Scientist: The target is excinuclease ABC subunit A from Caulobacteraceae, possibly a single domain of it.

Target sequence: MPLALIVALAPSVSTTALAAGRDDRINFPVADVLNNPEFKDKLPAGVRFYFGSQKGRVSKTLGETHTNKKTNAFKKSDKTACEWAMLSALIAIGEDARSRGGNAVVGIKSNYKGDETVSNDTYVCGAGGIMAGVALKGTVAVVR

Starting minibinder: DKEEEIKEIIKMIKELIKSMKEDVYYKIFGDDGPGYKKKPGYLSPETKEVIIKEIKDYVKAIIELLIELKKLLQ

Predicted starting complex, target first:
């Protein structure tokens, strides 16, 4: 019998090790966070988020913003954990925008562990058994 | 073996504590680049609610891992 078959059947220790070591890069829909009813009152009021090539009517820019957020993933689905990490990241860049007099963050891209990914409708999350992480970069702006 | 499992649980606890400190710190103080600062001591109600939720989640996870660790040390 091949040894690989036995390994597939056995590992309570492997479950713990997977929780510690996993960092799967997953693309999730931005809309699932922006339109989540649970998150609606947590997102920064008066701030619009534009991903990738999406553009508002930008009247001026106020500098770059970035964030790197983690959340607890222990005993959570990857999707649930990643959405909370993304919410935390959006709050951070949105509050940065407001503090500078902006009402938008434009050109938002993922920057998880320094790897930039540009998408109009997804973000990258690093999903593990204990932690999930989202990193974003963008430009603070005033849009009409 | 047990020894390796204990080491992995301790590593997970350390990572949770580090992540909690970093995440909460940046929500309170807002250090996202040169020249950026939130006003000291002010937190929006939205940010407070997320901070509380995240602290509760981190603490729950740490407690569960500590219970697991205690079982392995018996």

All structures and binding outcomes here are computed, not measured.

Do the binder mutations Lys38 to Ile, Glu49 to Asp, Tyr58 to Met and Ala61 to Phe hurt or help binding?

Colleague: They are predicted to hurt, leaving no reliable pose. In the binder's second helix, Tyr58 had hydrogen-bonded to target Lys70's backbone, and Ala61 lay against target Phe74. Methionine lacks that hydroxyl, and phenylalanine may crowd its neighbor.

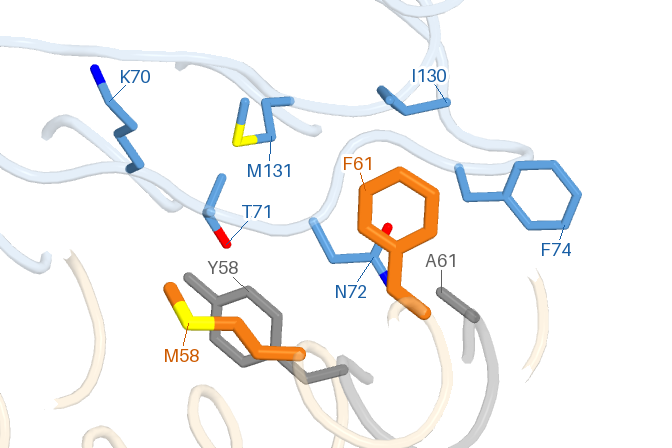
Tyr58 to Met and Ala61 to Phe near target Lys70, Asn72 and Phe74, with old side chains gray, new ones orange and target residues blue. In every panel, a dashed line is a polar contact in that particular model; the text counts only contacts that most of the models share.

Scientist: Would Asp57 to Tyr with Glu64 to Leu mature affinity?

Colleague: No, predicted affinity erodes, and placement becomes uncertain. These second-helix acids had formed salt bridges with the target's loop residues Lys76 and Lys75, respectively, which uncharged replacements cannot do.

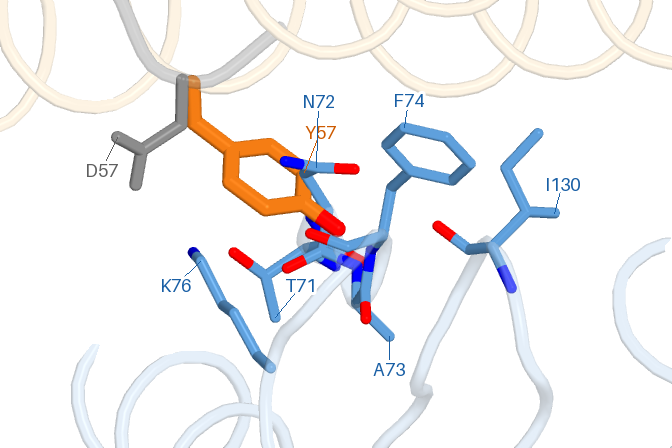
Asp57 to Tyr, overlaid on the earlier pose, near target Asn72 and Lys76.

Scientist: If the running best acquires Glu8 to Lys and Tyr36 to Asn, which way does binding move?

Colleague: Probably nowhere, by the prediction. First-helix Glu8 had only grazed the target. Loop position 36 loses its contact with target Asp96, while binder Asp31 gains a salt bridge to target Lys69, perhaps compensating.

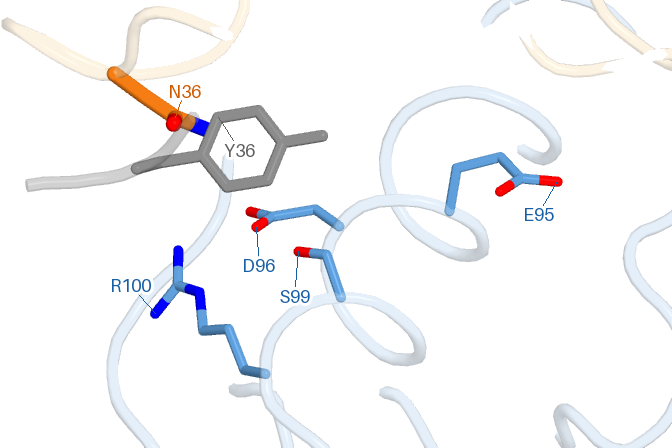
Tyr36 to Asn near target Asp96.

Scientist: With only Ser44 to Lys and Tyr58 to Phe, would binding remain the same?

Colleague: No, it is expected to decrease, with no dependable pose. Both mutations remove a hydroxyl: loop Ser44 had hydrogen-bonded to target Glu95, and Tyr58 to target Lys70's backbone. Either loss could matter.

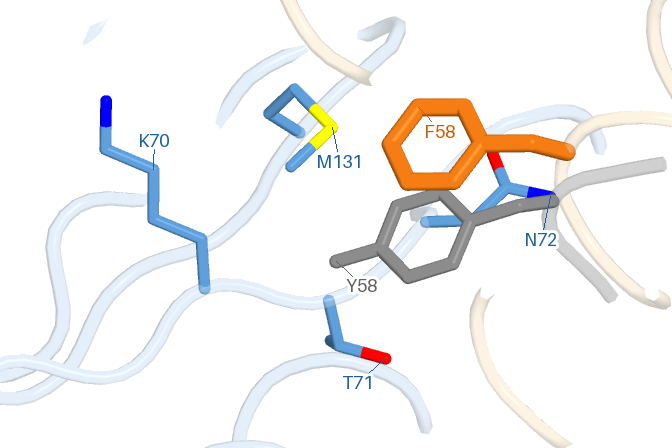
Tyr58 to Phe near target Lys70 and Asn72.

Scientist: How does a candidate with Lys27 to Gly, Glu54 to Leu, Asp57 to Glu and Ala61 to Gly compare?

Colleague: It falls short in predicted affinity and has no settled pose. It removes a like charge near target Lys69, but also the group at 54 that hydrogen-bonded to target Ser88. Two new glycines may also loosen the helices.

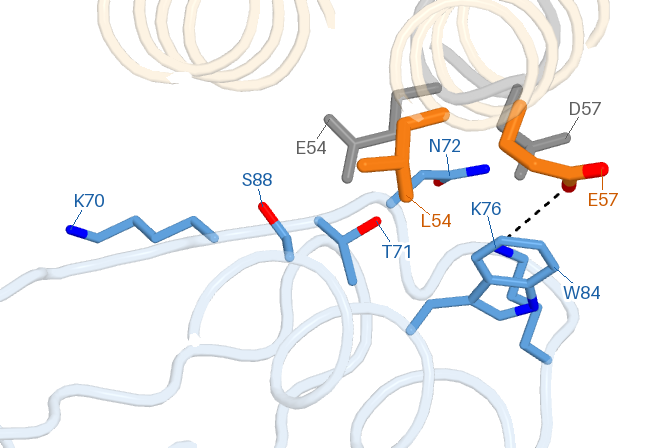
Glu54 to Leu and Asp57 to Glu near target Ser88 and Lys76.

Scientist: Are Lys38 to Arg and Glu49 to Gln bad news for binding?

Colleague: No, the prediction is neutral. Loop Arg38 only brushes target Ala92 and Glu95. Second-helix Gln49 removes a like charge near target Asp41 but makes no lasting contact. The starting design remains the running best.

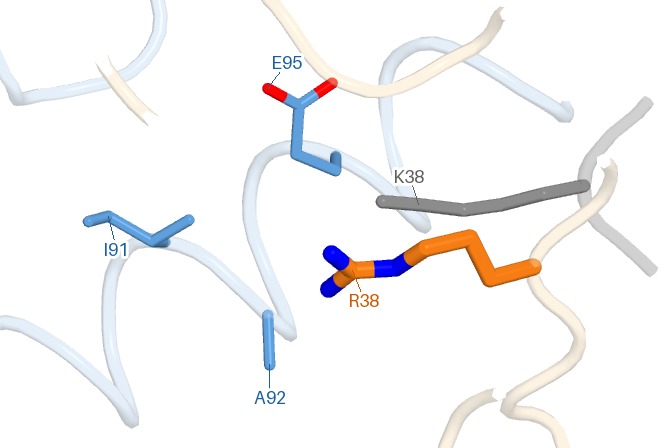
Lys38 to Arg near target Ala92 and Glu95.

Scientist: Do Glu46 to Trp, Glu54 to Tyr, Tyr58 to Phe and Ala61 to Ile help or hurt?

Colleague: They hurt predicted binding, and the binder cannot be placed reliably. Three second-helix residues grow where they had met target Lys42, Ser88 and Phe74, so crowding is plausible. Position 58 again loses its hydroxyl.

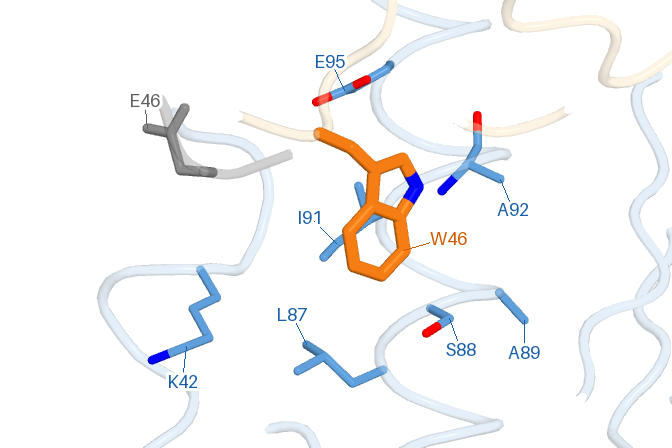
Glu46 to Trp, overlaid on the earlier pose, near target Lys42 and Ile91.

Scientist: Would Pro34 to Asn, Tyr36 to Val, Lys53 to Glu and Glu54 to Met be affinity-maturing?

Colleague: Yes, predicted affinity rises greatly, and the pose shifts. Lys53 had sat near the like charge of target Lys76, whereas Glu53 forms a salt bridge with target Lys42 and still touches target Trp84. Met54 trades the hydrogen bond to target Ser88 for nonpolar contact with that tryptophan. In the loop, Asn34 grazes target His66 and Val36 makes no lasting contact. Better-matched charge and packing probably contribute, though no mutation is isolated. This becomes the running best.

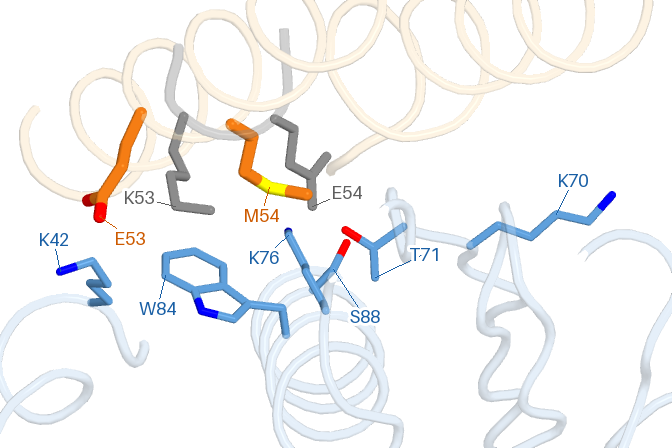
Lys53 to Glu and Glu54 to Met near target Lys42, Lys76 and Trp84.

Scientist: Add Gly30 to Trp and Glu46 to Trp, and where does binding go?

Colleague: Sharply downward, the prediction says. Loop Trp30 reaches target Glu95, while Trp46 exchanges a salt bridge with target Arg98 for contact with target Leu87, Ser88 and Ile91. The pose shifts, and binder Leu16 loses target Asn72 and Met131. The new bulk may displace the binder.

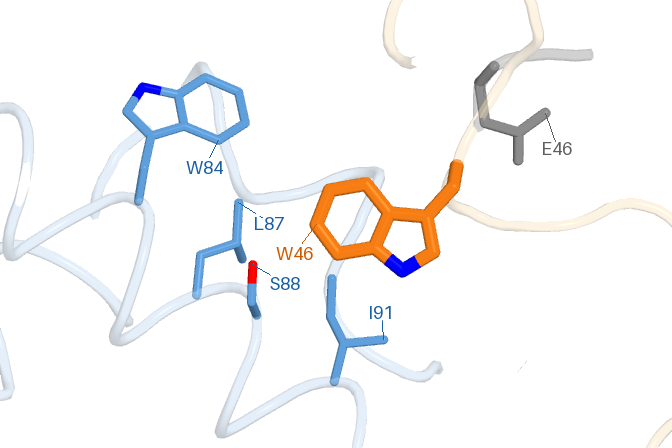
Glu46 to Trp near target Leu87, Ser88 and Ile91, with the old binder overlaid on the new pose.

Scientist: Would binding hold steady with Met12 to Val, Ser44 to His, Glu46 to Val and Tyr58 to Ser?

Colleague: No, it is predicted to drop steeply, without a trustworthy pose. First-helix Met12 had touched target Ala20 and Ile130, and Tyr58 had lain along target Thr71 and Asn72. Smaller side chains may leave gaps, and Val46 cannot pair with target Arg98.

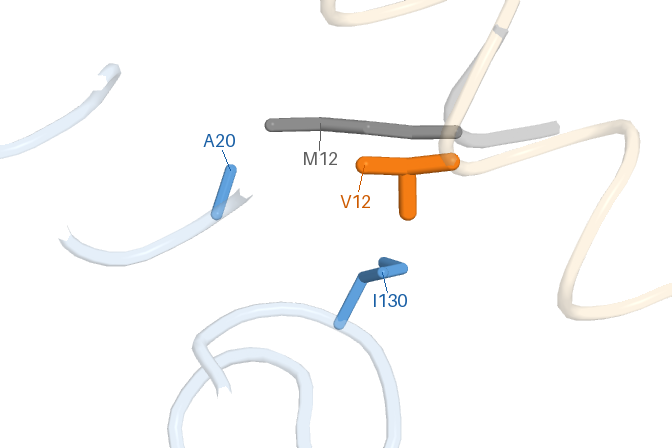
Met12 to Val, overlaid on the earlier pose, near target Ala20 and Ile130.

Scientist: How does Lys21 to Leu with Tyr26 to Trp compare with the running best?

Colleague: It outperforms it in predicted affinity and takes its place. Neither first-helix position had a lasting contact. Leu21 still has none, but Trp26's larger ring reaches target Lys69, Ile91 and Ala92, making it the likelier contributor. Binder Tyr42 and Leu43 also settle against target Glu95, while binder Asp23 loses contacts.

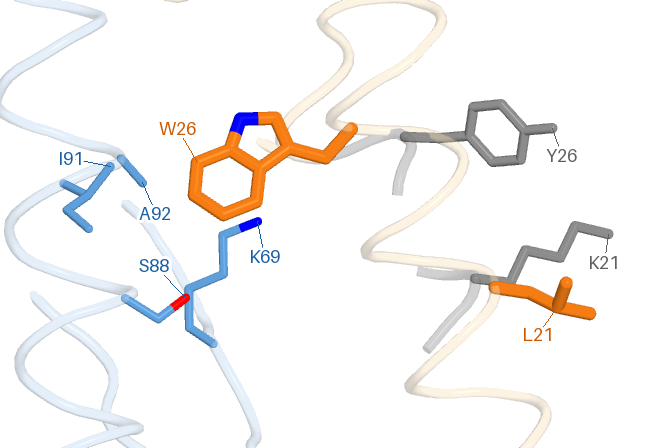
Tyr26 to Trp and Lys21 to Leu, with target Lys69, Ile91 and Ala92.

Scientist: Are Glu8 to Leu, Asn34 to Pro, Thr47 to Trp and Glu53 to Asp bad news?

Colleague: Yes, predicted binding suffers badly, and no clear pose emerges. Second-helix Thr47 had nestled against target Ile91 and hydrogen-bonded to target Glu95, where tryptophan may not fit. Proline could disrupt position 34's backbone hydrogen bond to target His66, and the shorter Asp53 may miss target Lys42.

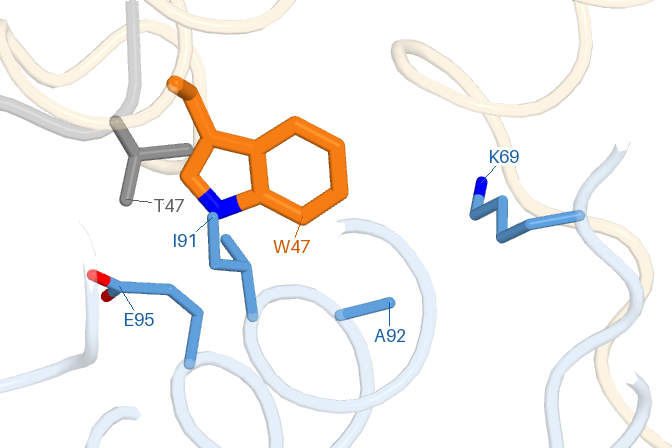
Thr47 to Trp near target Ile91 and Glu95.

Scientist: Do Glu8 to Val, Asp32 to Ile, Tyr42 to His and Met54 to His hurt or help?

Colleague: They hurt greatly in the prediction, although Val8 gains contact with target Ala17. His54 keeps target Trp84 but loses target Ser88. In the loop, His42 only skims target Glu95, where tyrosine had rested against it and target Ser99, and Ile32 makes only faint contacts. Binder Leu43 and Ser44 also lose contacts with target Glu95, suggesting a loosened loop.

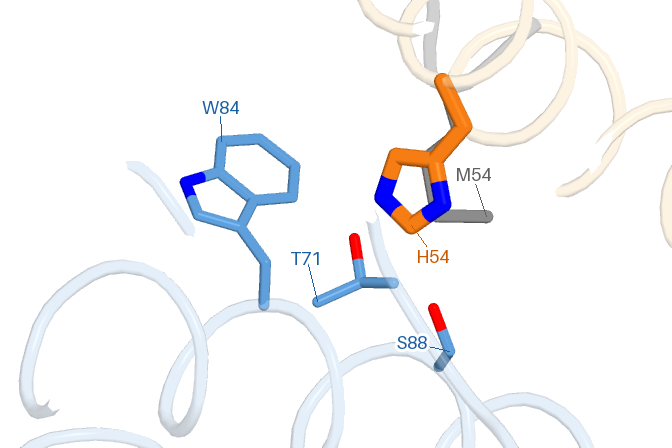
Met54 to His near target Trp84 and Ser88.

Scientist: Would Asp32 to Pro, Val36 to Pro, Lys38 to Asn and Asp57 to Gly mature affinity?

Colleague: No, predicted affinity stays flat. Gly57 gives up a hydrogen bond to target Asn72 and the salt bridge to target Lys76, and none of the three new loop residues holds a contact. Gains elsewhere, including binder Asp31's hydrogen bond to target Thr67, may compensate. Asp57 therefore looks dispensable in this setting.

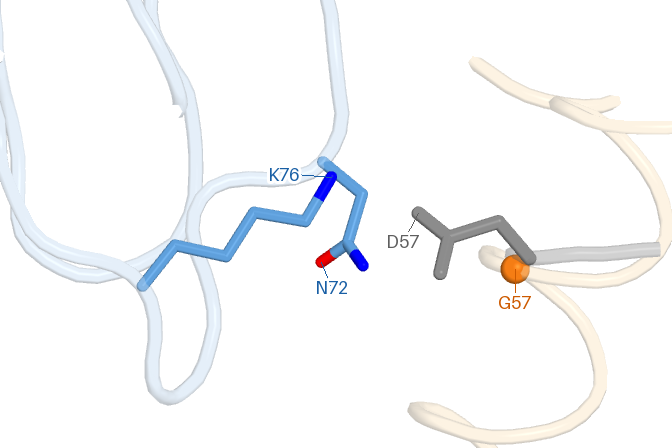
Asp57 to Gly near target Asn72 and Lys76.

Scientist: Which way would Met12 to Lys, Tyr25 to Asn, Lys38 to Val and Lys39 to Pro move binding?

Colleague: Upward, as modelled, giving a new running best. Lys12 keeps target Ile130 but loses target Ala20 and Phe74, and Asn25 stays off the interface. Val38 meets target Ser99 instead of Asp96, with Pro39 just grazing that serine. Binder Asp32 gains a hydrogen bond to target Thr67 and a salt bridge to target Lys69, though Trp26 loses some contacts. A better-seated loop could explain the gain.

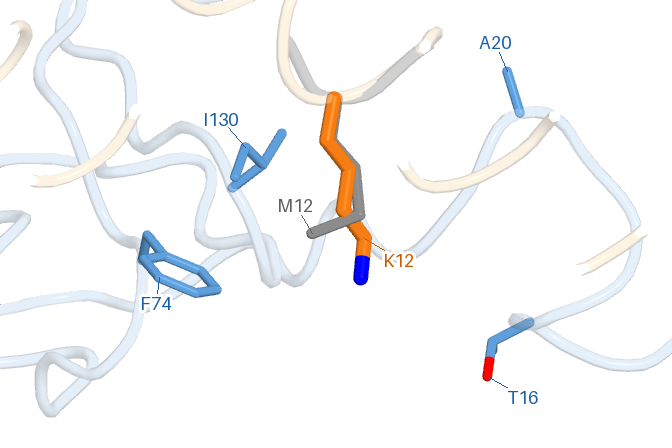
Met12 to Lys near target Ala20, Phe74 and Ile130.

Scientist: Would binding stay the same with Glu15 to Phe, Tyr42 to Asp, Leu43 to Phe and Ala61 to Ile?

Colleague: No, it is predicted to decrease. Phe15, Phe43 and Ile61 meet the same target residues as their predecessors. Asp42 trades ring contact with target Arg98 for a backbone hydrogen bond. Binder Asn34 and Val36 lose contacts while Glu22 and Trp26 gain some, so the contacts offer no clear explanation.

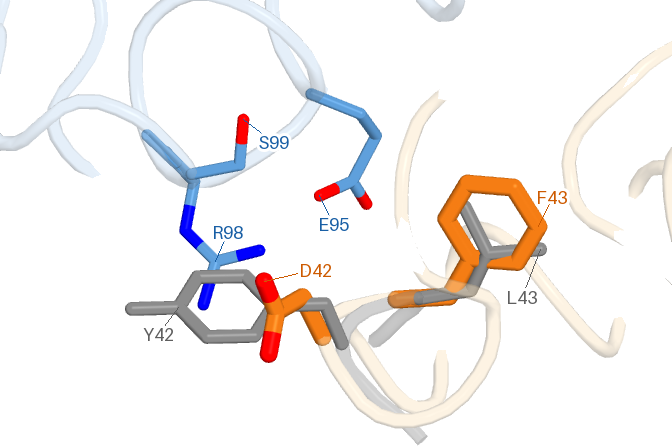
Tyr42 to Asp and Leu43 to Phe near target Glu95, Arg98 and Ser99.

Scientist: Which design is best overall?

Colleague: The candidate that introduced Lys12, Asn25, Val38 and Pro39. It also carries Leu21, Trp26, Asn34, Val36, Glu53 and Met54, and is predicted to bind far better than the start, with a confidently modelled interface.

Final sequence: DKEEEIKEIIKKIKELIKSMLEDVNWKIFGDDGNGVKVPPGYLSPETKEVIIEMIKDYVKAIIELLIELKKLLQ

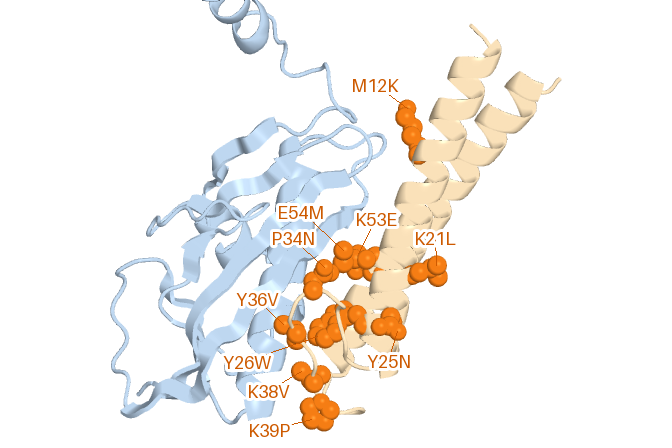
The final complex, with the target pale blue, the binder pale orange and side chains that differ from the start as orange spheres.

Scientist: What does this target want from a binder?

Colleague: The predictions favor a second helix with small, hydrogen-bonding Thr47 at target Glu95, nonpolar Val50 at target Ile91, acidic Glu53 at target Lys42, and flexible, nonpolar Met54 at target Trp84. Further along, Tyr58 offers a ring and hydroxyl to the target's strand at Lys70 to Asn72, while Ala61, Glu64 and Leu65 surround target Phe74.

In the first helix, they favor nonpolar Leu16 against target Ile130 and Met131, and aromatic Trp26 at target Ala92. In the loop, they favor acidic Asp32 at target Lys69, polar Asn34 at target Asn68, and Val38, Tyr42, Leu43 and Ser44 along the target helix from Glu95 to Ser99.

They disfavor replacing Tyr58 or Ala61, or putting tryptophan at 46 or 47. Every such candidate has weaker predicted binding, but each carries several mutations, so the individual lessons remain inferences.